User: The target is anaerobic nitric oxide reductase flavorubredoxin from Clostridiaceae, possibly just one domain of it.

Target sequence: MDPAGYEVVPEAPSPIPSESATPMNTEMPTYVCTVCGYVYDPVAGDPDNGVDPGTPWEEVPSDWTCPLCGVGKDQFEQN

Starting nanobody, numbered sequentially along the chain: QVQLQESGGGLVQAGGSLRLSCAASGNTSSIKNMGWYRQAPGKEREFVAAIDKRGIIGYADSVKGRFTISRDNAKNTVYLQMNSLKPEDTAVYYCASDARDYWGQGTQVTVSS

Folding the sequences together gives this model.
Amino acid sequence: MDPAGYEVVPEAPSPIPSESATPMNTEMPTYVCTVCGYVYDPVAGDPDNGVDPGTPWEEVPSDWTCPLCGVGKDQFEQN
Amino acid sequence: QVQLQESGGGLVQAGGSLRLSCAASGNTSSIKNMGWYRQAPGKEREFVAAIDKRGIIGYADSVKGRFTISRDNAKNTVYLQMNSLKPEDTAVYYCASDARDYWGQGTQVTVSS
């Protein structure tokens, strides 16, 4: 609170008004299913389907399918 | 070993709402996800929404913001709340589990203009 006056507008304009674009992390990028929006996050993997945590997209088996909607890797795009 | 039963379909006017239910029975502890697909006459079956056992949810772009999937683990049931319905949402809606491995018989949703 600023007791100096009610005119203090939080200059939130954009406290980093460029949206805080989360920088794209190219070391282990996420991939998104274009059909259902499921996000493959390499940190989490997909262990129920045999993809361990820490598996980069390139190491995910070519026959792996989206755990939500069942489409193949060819329907995914890098986020 | 998994059986899926849809309910809640029917006729509704455009702009209206409908809630579908899908109850699972049989070996339900093995289910990794449950979801909804739909098929309009003359079209291929398309994904609508799904939720997995961790609560991660996906939607087709055409239904985002209008449809909400939810789950009641105690009942082994998922729900699809469909709001702001449009005539193009008219289809047979199918429940599926484990993406496309097990299917219900379908429930008709008809949205009149």

Model: All the structures and effects discussed here come from computation, and none has been measured in an experiment.

User: The first round makes D98N in the nanobody's CDR3, where D98 has no stable contact with the target. What happens?

Model: The mutation is predicted to strengthen binding, so this variant replaces the starting design as the reference for comparison. N98 makes no lasting contact either. The swap removes a negative charge, which might help against an acidic target, but the contacts do not explain the gain.

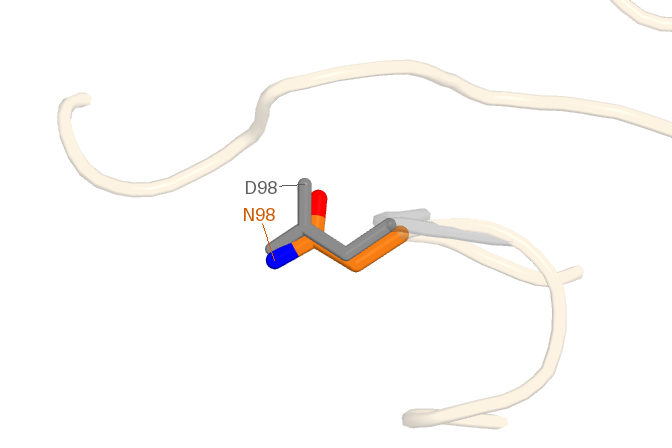
D98N, with no target residue near enough to draw; close-ups show the old side chain in gray, the new one in orange and target residues in blue. Dashes in these pictures mark polar contacts in a single prediction; the discussion ignores those that don't recur across predictions.

User: Next is I57T in CDR2. I57 only grazes the target's L68.

Model: The predicted effect is negative, and I57 stays. Threonine grazes L68 too, so the contacts reveal little. A smaller, more polar side chain may be a poorer neighbor for that leucine.

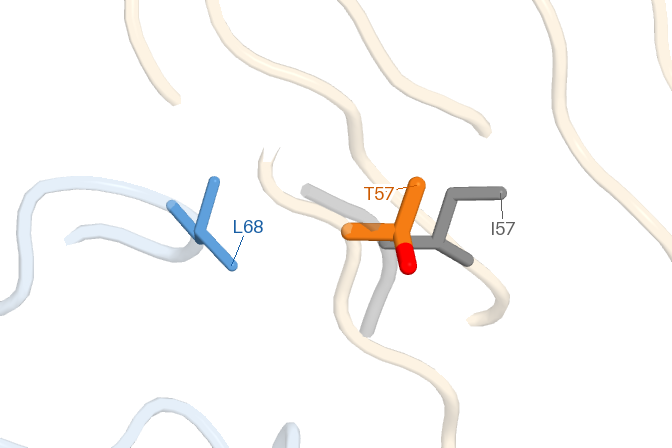
I57T beside the target's L68.

User: What about Y59W? The backbone of Y59, in CDR2, hydrogen-bonds to the backbone of the target's C36.

Model: It is predicted to weaken binding, and the reference keeps Y59. The backbone bond survives with tryptophan, so the cost lies elsewhere, perhaps in accommodating the bulkier double ring.

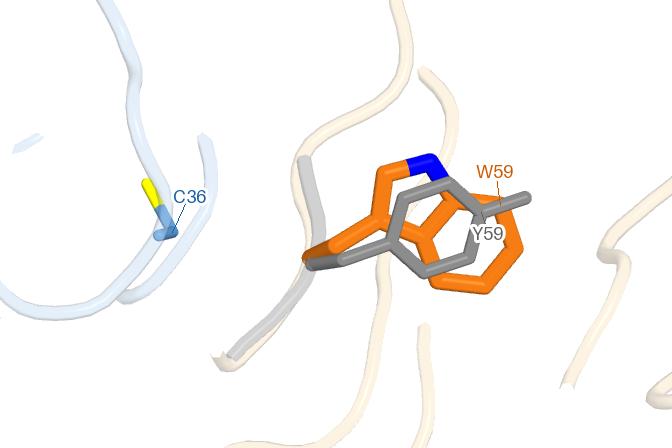
Y59W with the target's C36.

User: This round pairs D52N with Y59R in CDR2. D52 rests against the target's L68, and Y59 has that backbone bond to C36.

Model: Together they are predicted to weaken binding greatly, and both are dropped. The variant has no reliable docked position, so there are no new contacts to read. One mutation removes a negative charge and the other adds a positive one, but this round cannot separate their effects.

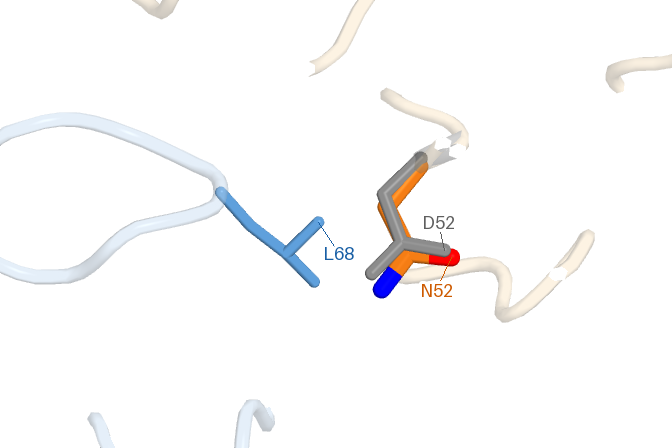
D52N near the target's L68, with the variant superimposed on the earlier design's pose.

User: K53 in CDR2 forms a salt bridge with the target's D48. How does K53L fare?

Model: Its predicted effect is negative, so K53 remains. Leucine makes no stable contact with the target. It has no charge to offer the carboxylate of D48, and losing that pairing is the likely cost.

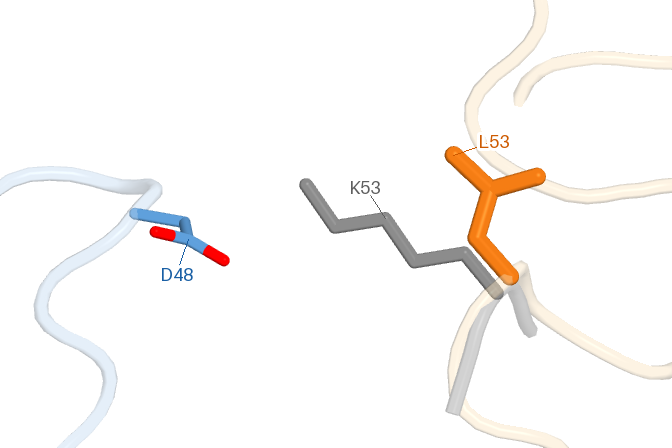
K53L with the target's D48.

User: And R100G in CDR3? R100 donates a hydrogen bond to the backbone of the target's C69.

Model: Predicted binding is essentially unchanged, and the reference stays as it is. Glycine loses the bond and makes no lasting contact in its place. The bond may be worth little once the cost of holding a long, flexible arginine still is paid.

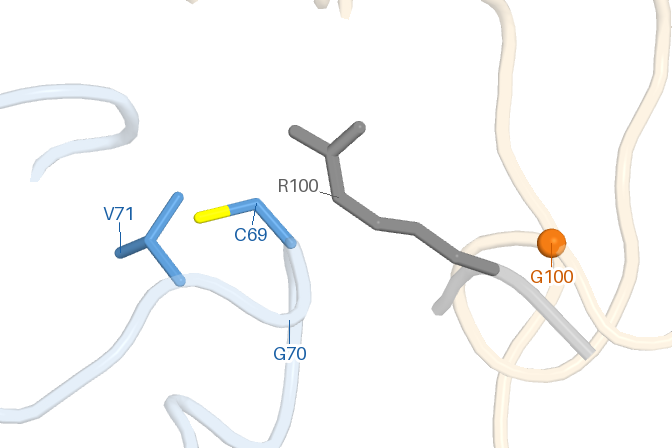
R100G near the target's C69, G70 and V71.

User: Now D52P and G58R go into CDR2 together. D52 lies against the target's L68, while G58 lightly brushes its C36 and L68.

Model: The predicted effect is strongly negative, and neither is kept. No dependable binding pose emerges. Proline could distort the loop, and arginine could crowd a spot where glycine has no side chain at all, so either or both may be responsible.

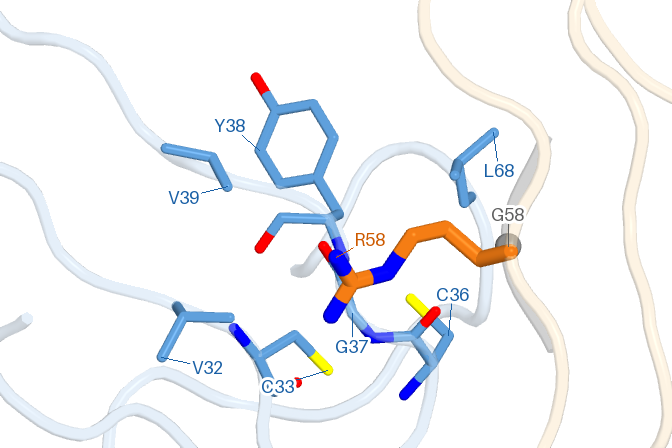
G58R superimposed on the earlier design's pose, with target residues including C36, Y38 and L68.

User: What does I56L do? I56, also in CDR2, makes only glancing contact with the target's L68.

Model: The predicted effect is neutral, so I56 is retained. Leucine does sit against both Y38 and L68 of the target. Trading one hydrophobic side chain for another of the same size apparently rearranges the contact without adding much to it.

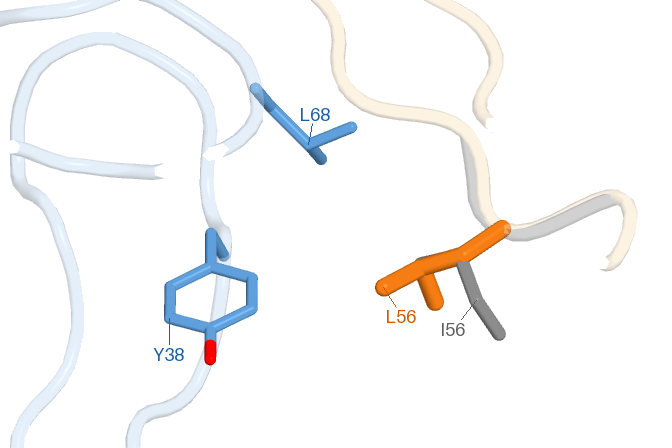
I56L with the target's Y38 and L68.

User: A99 in CDR3 sits against the target's C69. What comes of A99S?

Model: It is predicted to leave binding about the same, and is not carried forward. Serine keeps the C69 contact and adds a hydrogen bond to the backbone of the target's L68. That bond may only repay the cost of taking the hydroxyl away from water.

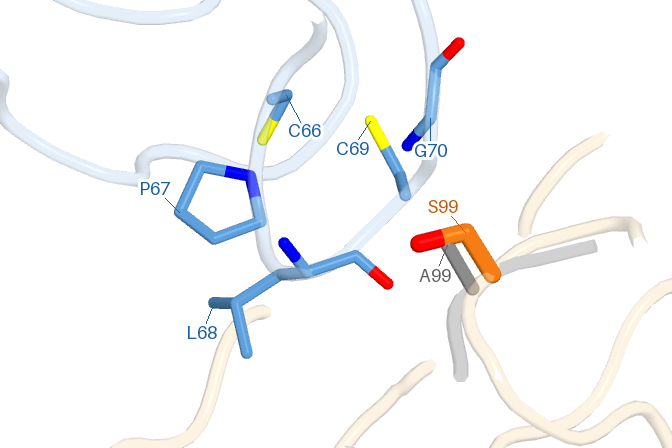
A99S beside the target's loop from C66 to G70.

User: The next round combines N33S in CDR1 with R100G. N33 hydrogen-bonds to the target's backbone at P67, and R100 does so at C69.

Model: The pair is predicted to strengthen binding, and both mutations join D98N in the reference. S33 keeps the bond to P67, G100 has no stable contact, and the nanobody's K32 picks up a hydrogen bond to the backbone of the target's D48, one also seen in the starting design.

The shorter serine may let CDR1 settle more comfortably. Since R100G alone is neutral, N33S probably matters, although it may need its partner to have this effect.

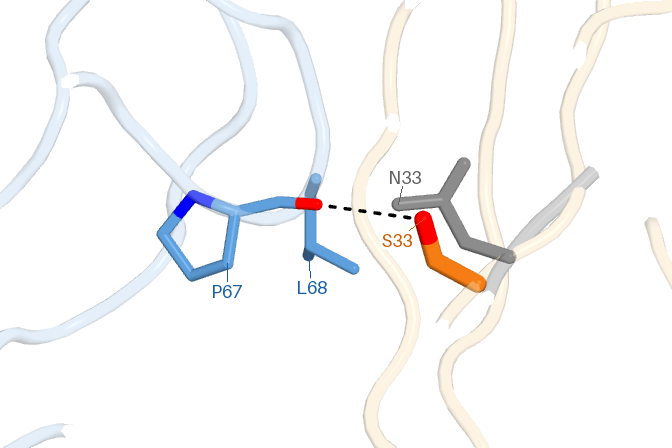
N33S with the target's P67 and L68.

User: Then come S33F and A50V together. S33 bonds to the backbone of the target's P67, and A50 in CDR2 nestles against its L68.

Model: Binding is predicted to weaken sharply, so the reference keeps S33 and A50. The variant cannot be placed on the target with confidence. Both mutations add bulk next to the same target loop, and phenylalanine cannot make serine's side-chain hydrogen bond. Crowding is plausible, though it cannot be pinned on either one.

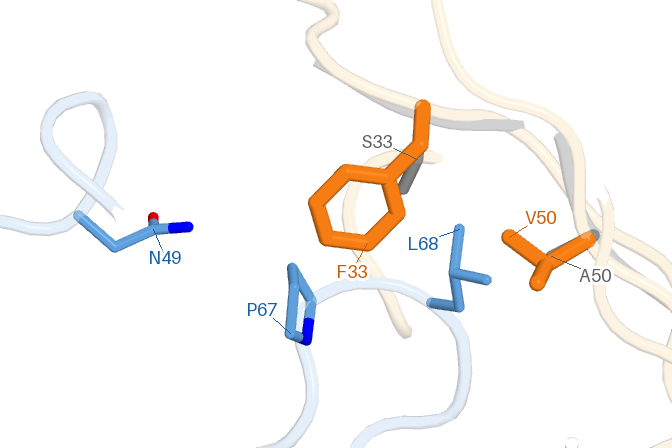
S33F and A50V superimposed on the earlier design's pose, with the target's N49, P67 and L68.

User: What about K53Y, at the lysine that forms the salt bridge with the target's D48?

Model: The predicted effect is negative, and lysine stays. Tyrosine hydrogen-bonds to D48 and lies against it, while the nanobody's K32 loses its hydrogen bond to the target's N49. Taken with K53L, this suggests that an uncharged side chain is a poor substitute here, even one that reaches D48.

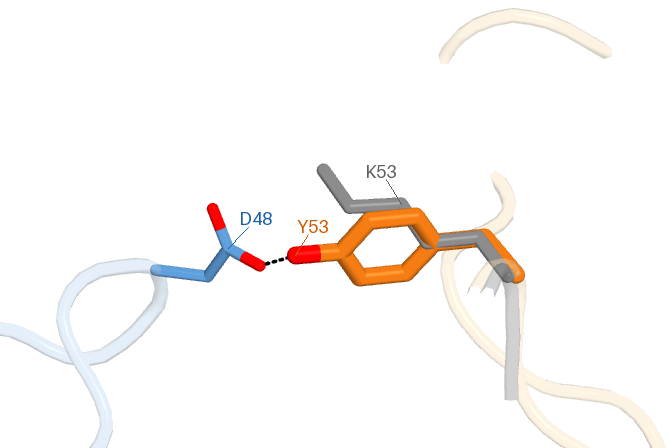
K53Y with the target's D48.

User: This round makes G58L and Y59A. G58 skims the target's C36 and L68, and Y59 shares a backbone hydrogen bond with C36.

Model: They are predicted to weaken binding substantially and are discarded. No trustworthy pose is found. Leucine may not fit in glycine's place, and alanine removes a large ring next door, but their contributions cannot be told apart.

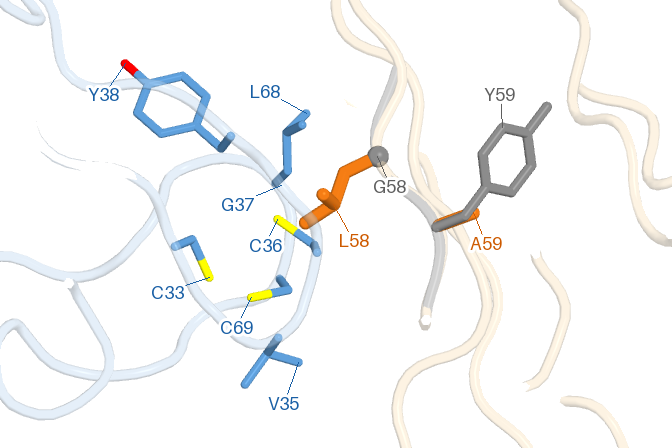
G58L and Y59A superimposed on the earlier design's pose, with target residues including V35, C36, Y38 and L68.

User: How about D52H with R54F in CDR2? D52 rests on the target's L68, and R54 just reaches its Y38.

Model: The predicted effect is large and negative, so the reference is unchanged. H52 only grazes the target's D48 and L68, and F54 only grazes D48. The looser contact with L68 may contribute. Every variant so far that replaces D52 fares badly, though each carries a second mutation.

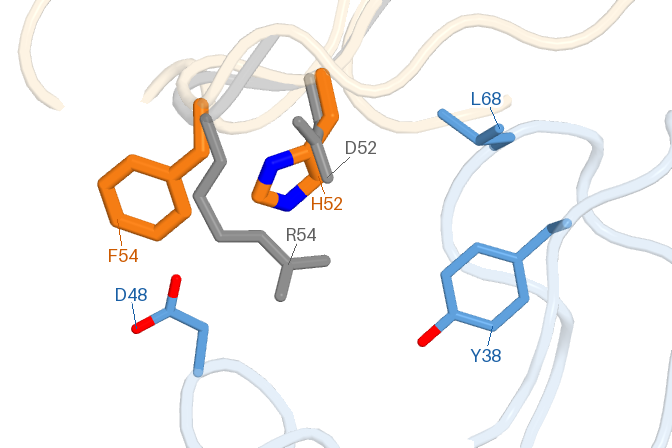
D52H and R54F with the target's Y38, D48 and L68.

User: Now Y59R is made alone, at the residue whose backbone bonds to the target's C36.

Model: It is predicted to make little difference to binding, and Y59 stays. Arginine preserves the bond, which needs only main-chain atoms. This points to D52N, alone or in combination, as the trouble in the earlier D52N and Y59R pair, although the reference has changed since then.

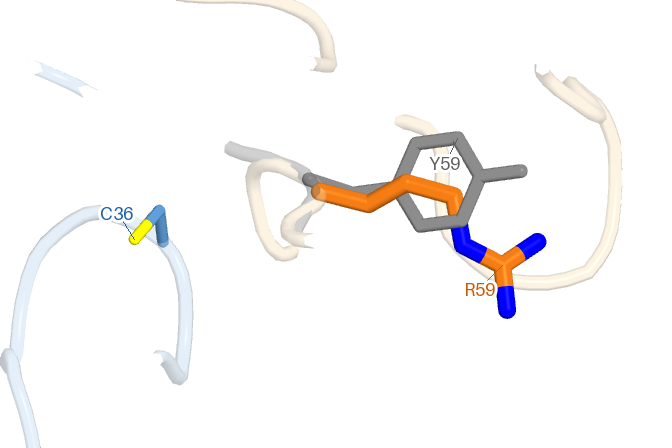
Y59R with the target's C36.

User: Next are T28I in CDR1 and K53R. T28 has no lasting contact with the target, and K53 forms the salt bridge to its D48.

Model: The predicted effect is neutral, and neither is adopted. I28 also has no stable contact, while R53 maintains the salt bridge. Set beside the leucine and tyrosine results, this suggests that positive charge is what matters at position 53.

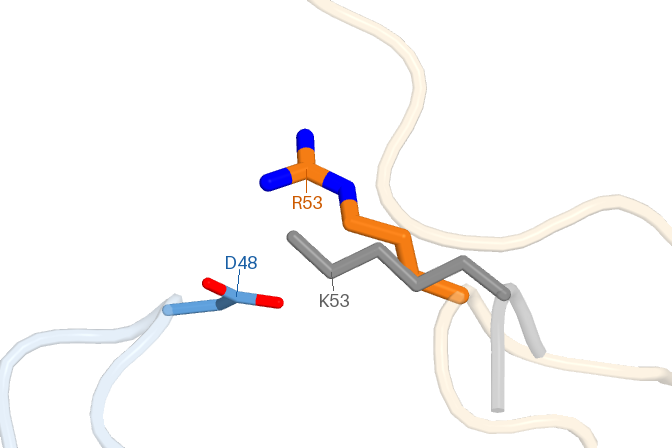
K53R with the target's D48.

User: What does R54H do? R54 has only that faint contact with the target's Y38.

Model: It is predicted to strengthen binding, and H54 enters the reference. Histidine hydrogen-bonds to the target's D48, giving it another partner alongside the nanobody's K32 and K53. The compact ring probably holds a polar nitrogen in a useful place, something the phenylalanine tried here earlier cannot offer.

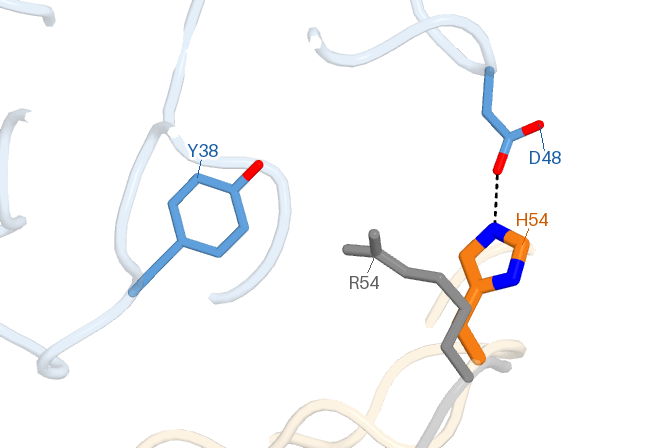
R54H with the target's Y38 and D48.

User: And G58D? G58 is the residue that brushes the target's C36 and L68.

Model: Binding is predicted to weaken greatly, so glycine stays. The variant has no credible docked pose, and here a single mutation is responsible. Variants with arginine or leucine at this position fare similarly, so a lack of room, or a need for glycine's backbone flexibility, is a likelier explanation than charge alone.

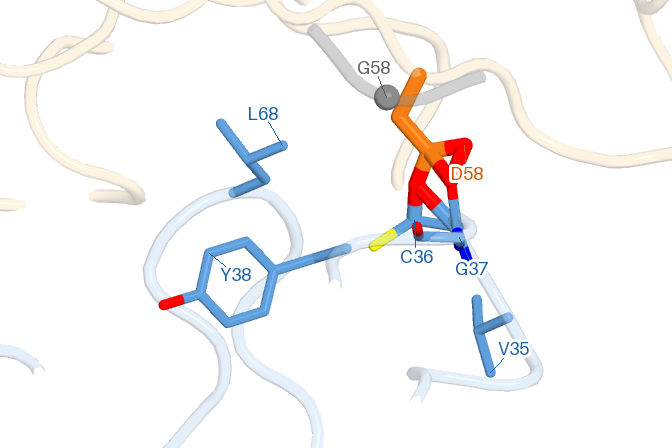
G58D superimposed on the earlier design's pose, with the target's V35, C36, G37, Y38 and L68.

User: What happens with Y59I, again at the backbone bond to the target's C36?

Model: Predicted binding hardly changes, and the reference keeps Y59. Isoleucine maintains the backbone bond. The position seems to accept quite different side chains, though tryptophan shows that there are limits.

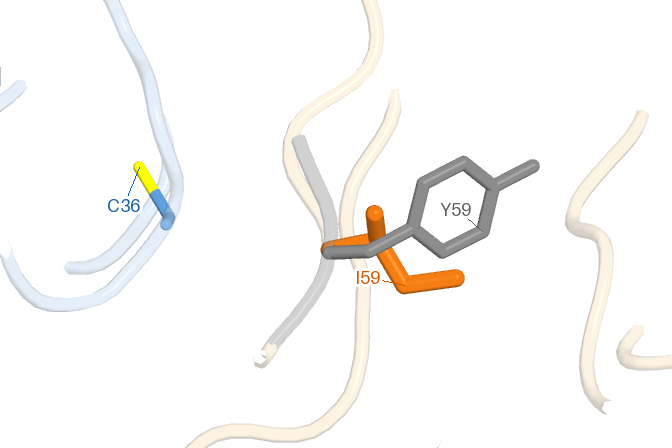
Y59I with the target's C36.

User: Which design comes out best overall?

Model: The nanobody carrying N33S, R54H, D98N and R100G, which is predicted to bind far more strongly than the starting design, with a confidently modelled interface.

Its sequence is: QVQLQESGGGLVQAGGSLRLSCAASGNTSSIKSMGWYRQAPGKEREFVAAIDKHGIIGYADSVKGRFTISRDNAKNTVYLQMNSLKPEDTAVYYCASNAGDYWGQGTQVTVSS

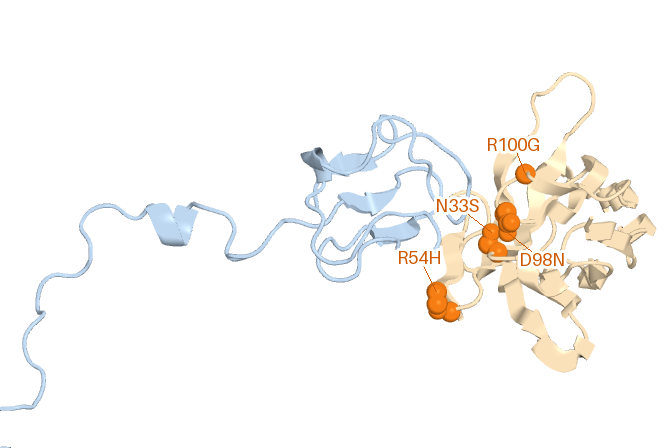
The final complex, with the target in pale blue, the nanobody in pale orange and side chains that differ from the start as orange spheres.

User: So what does this target want from a binder?

Model: The predictions favor a close fit around the target's loops at V35 and C36 and from P67 to C69. The nanobody's framework F47 covers V35, C36 and C69, its A50 and D52 lie against L68, and its A99 meets C69. Hydrogen bonds to the target's backbone complete this patch: nanobody S33 to P67, framework Y37 to C69, and the main chain of position 59 to C36. F47, Y37 and the nearby K32 are never mutated, so their roles rest on the modelled contacts alone.

At the target's D48 and N49, the predictions favor positive charge and hydrogen-bond donors. The nanobody's K32 bonds to both, position 53 wants lysine or arginine, and histidine is preferred at 54. Elsewhere on the nanobody, they favor glycine at 58, a small polar residue at 33, isoleucine over threonine at 57 and asparagine over aspartate at 98. Positions 56, 59, 99 and 100 tolerate some change, and an added contact does not always improve predicted binding.

They argue against replacing G58, removing the charge at 53 or putting tryptophan at 59. Replacing D52 or adding bulk at 33 and 50 also looks risky, though that evidence comes only from paired mutations.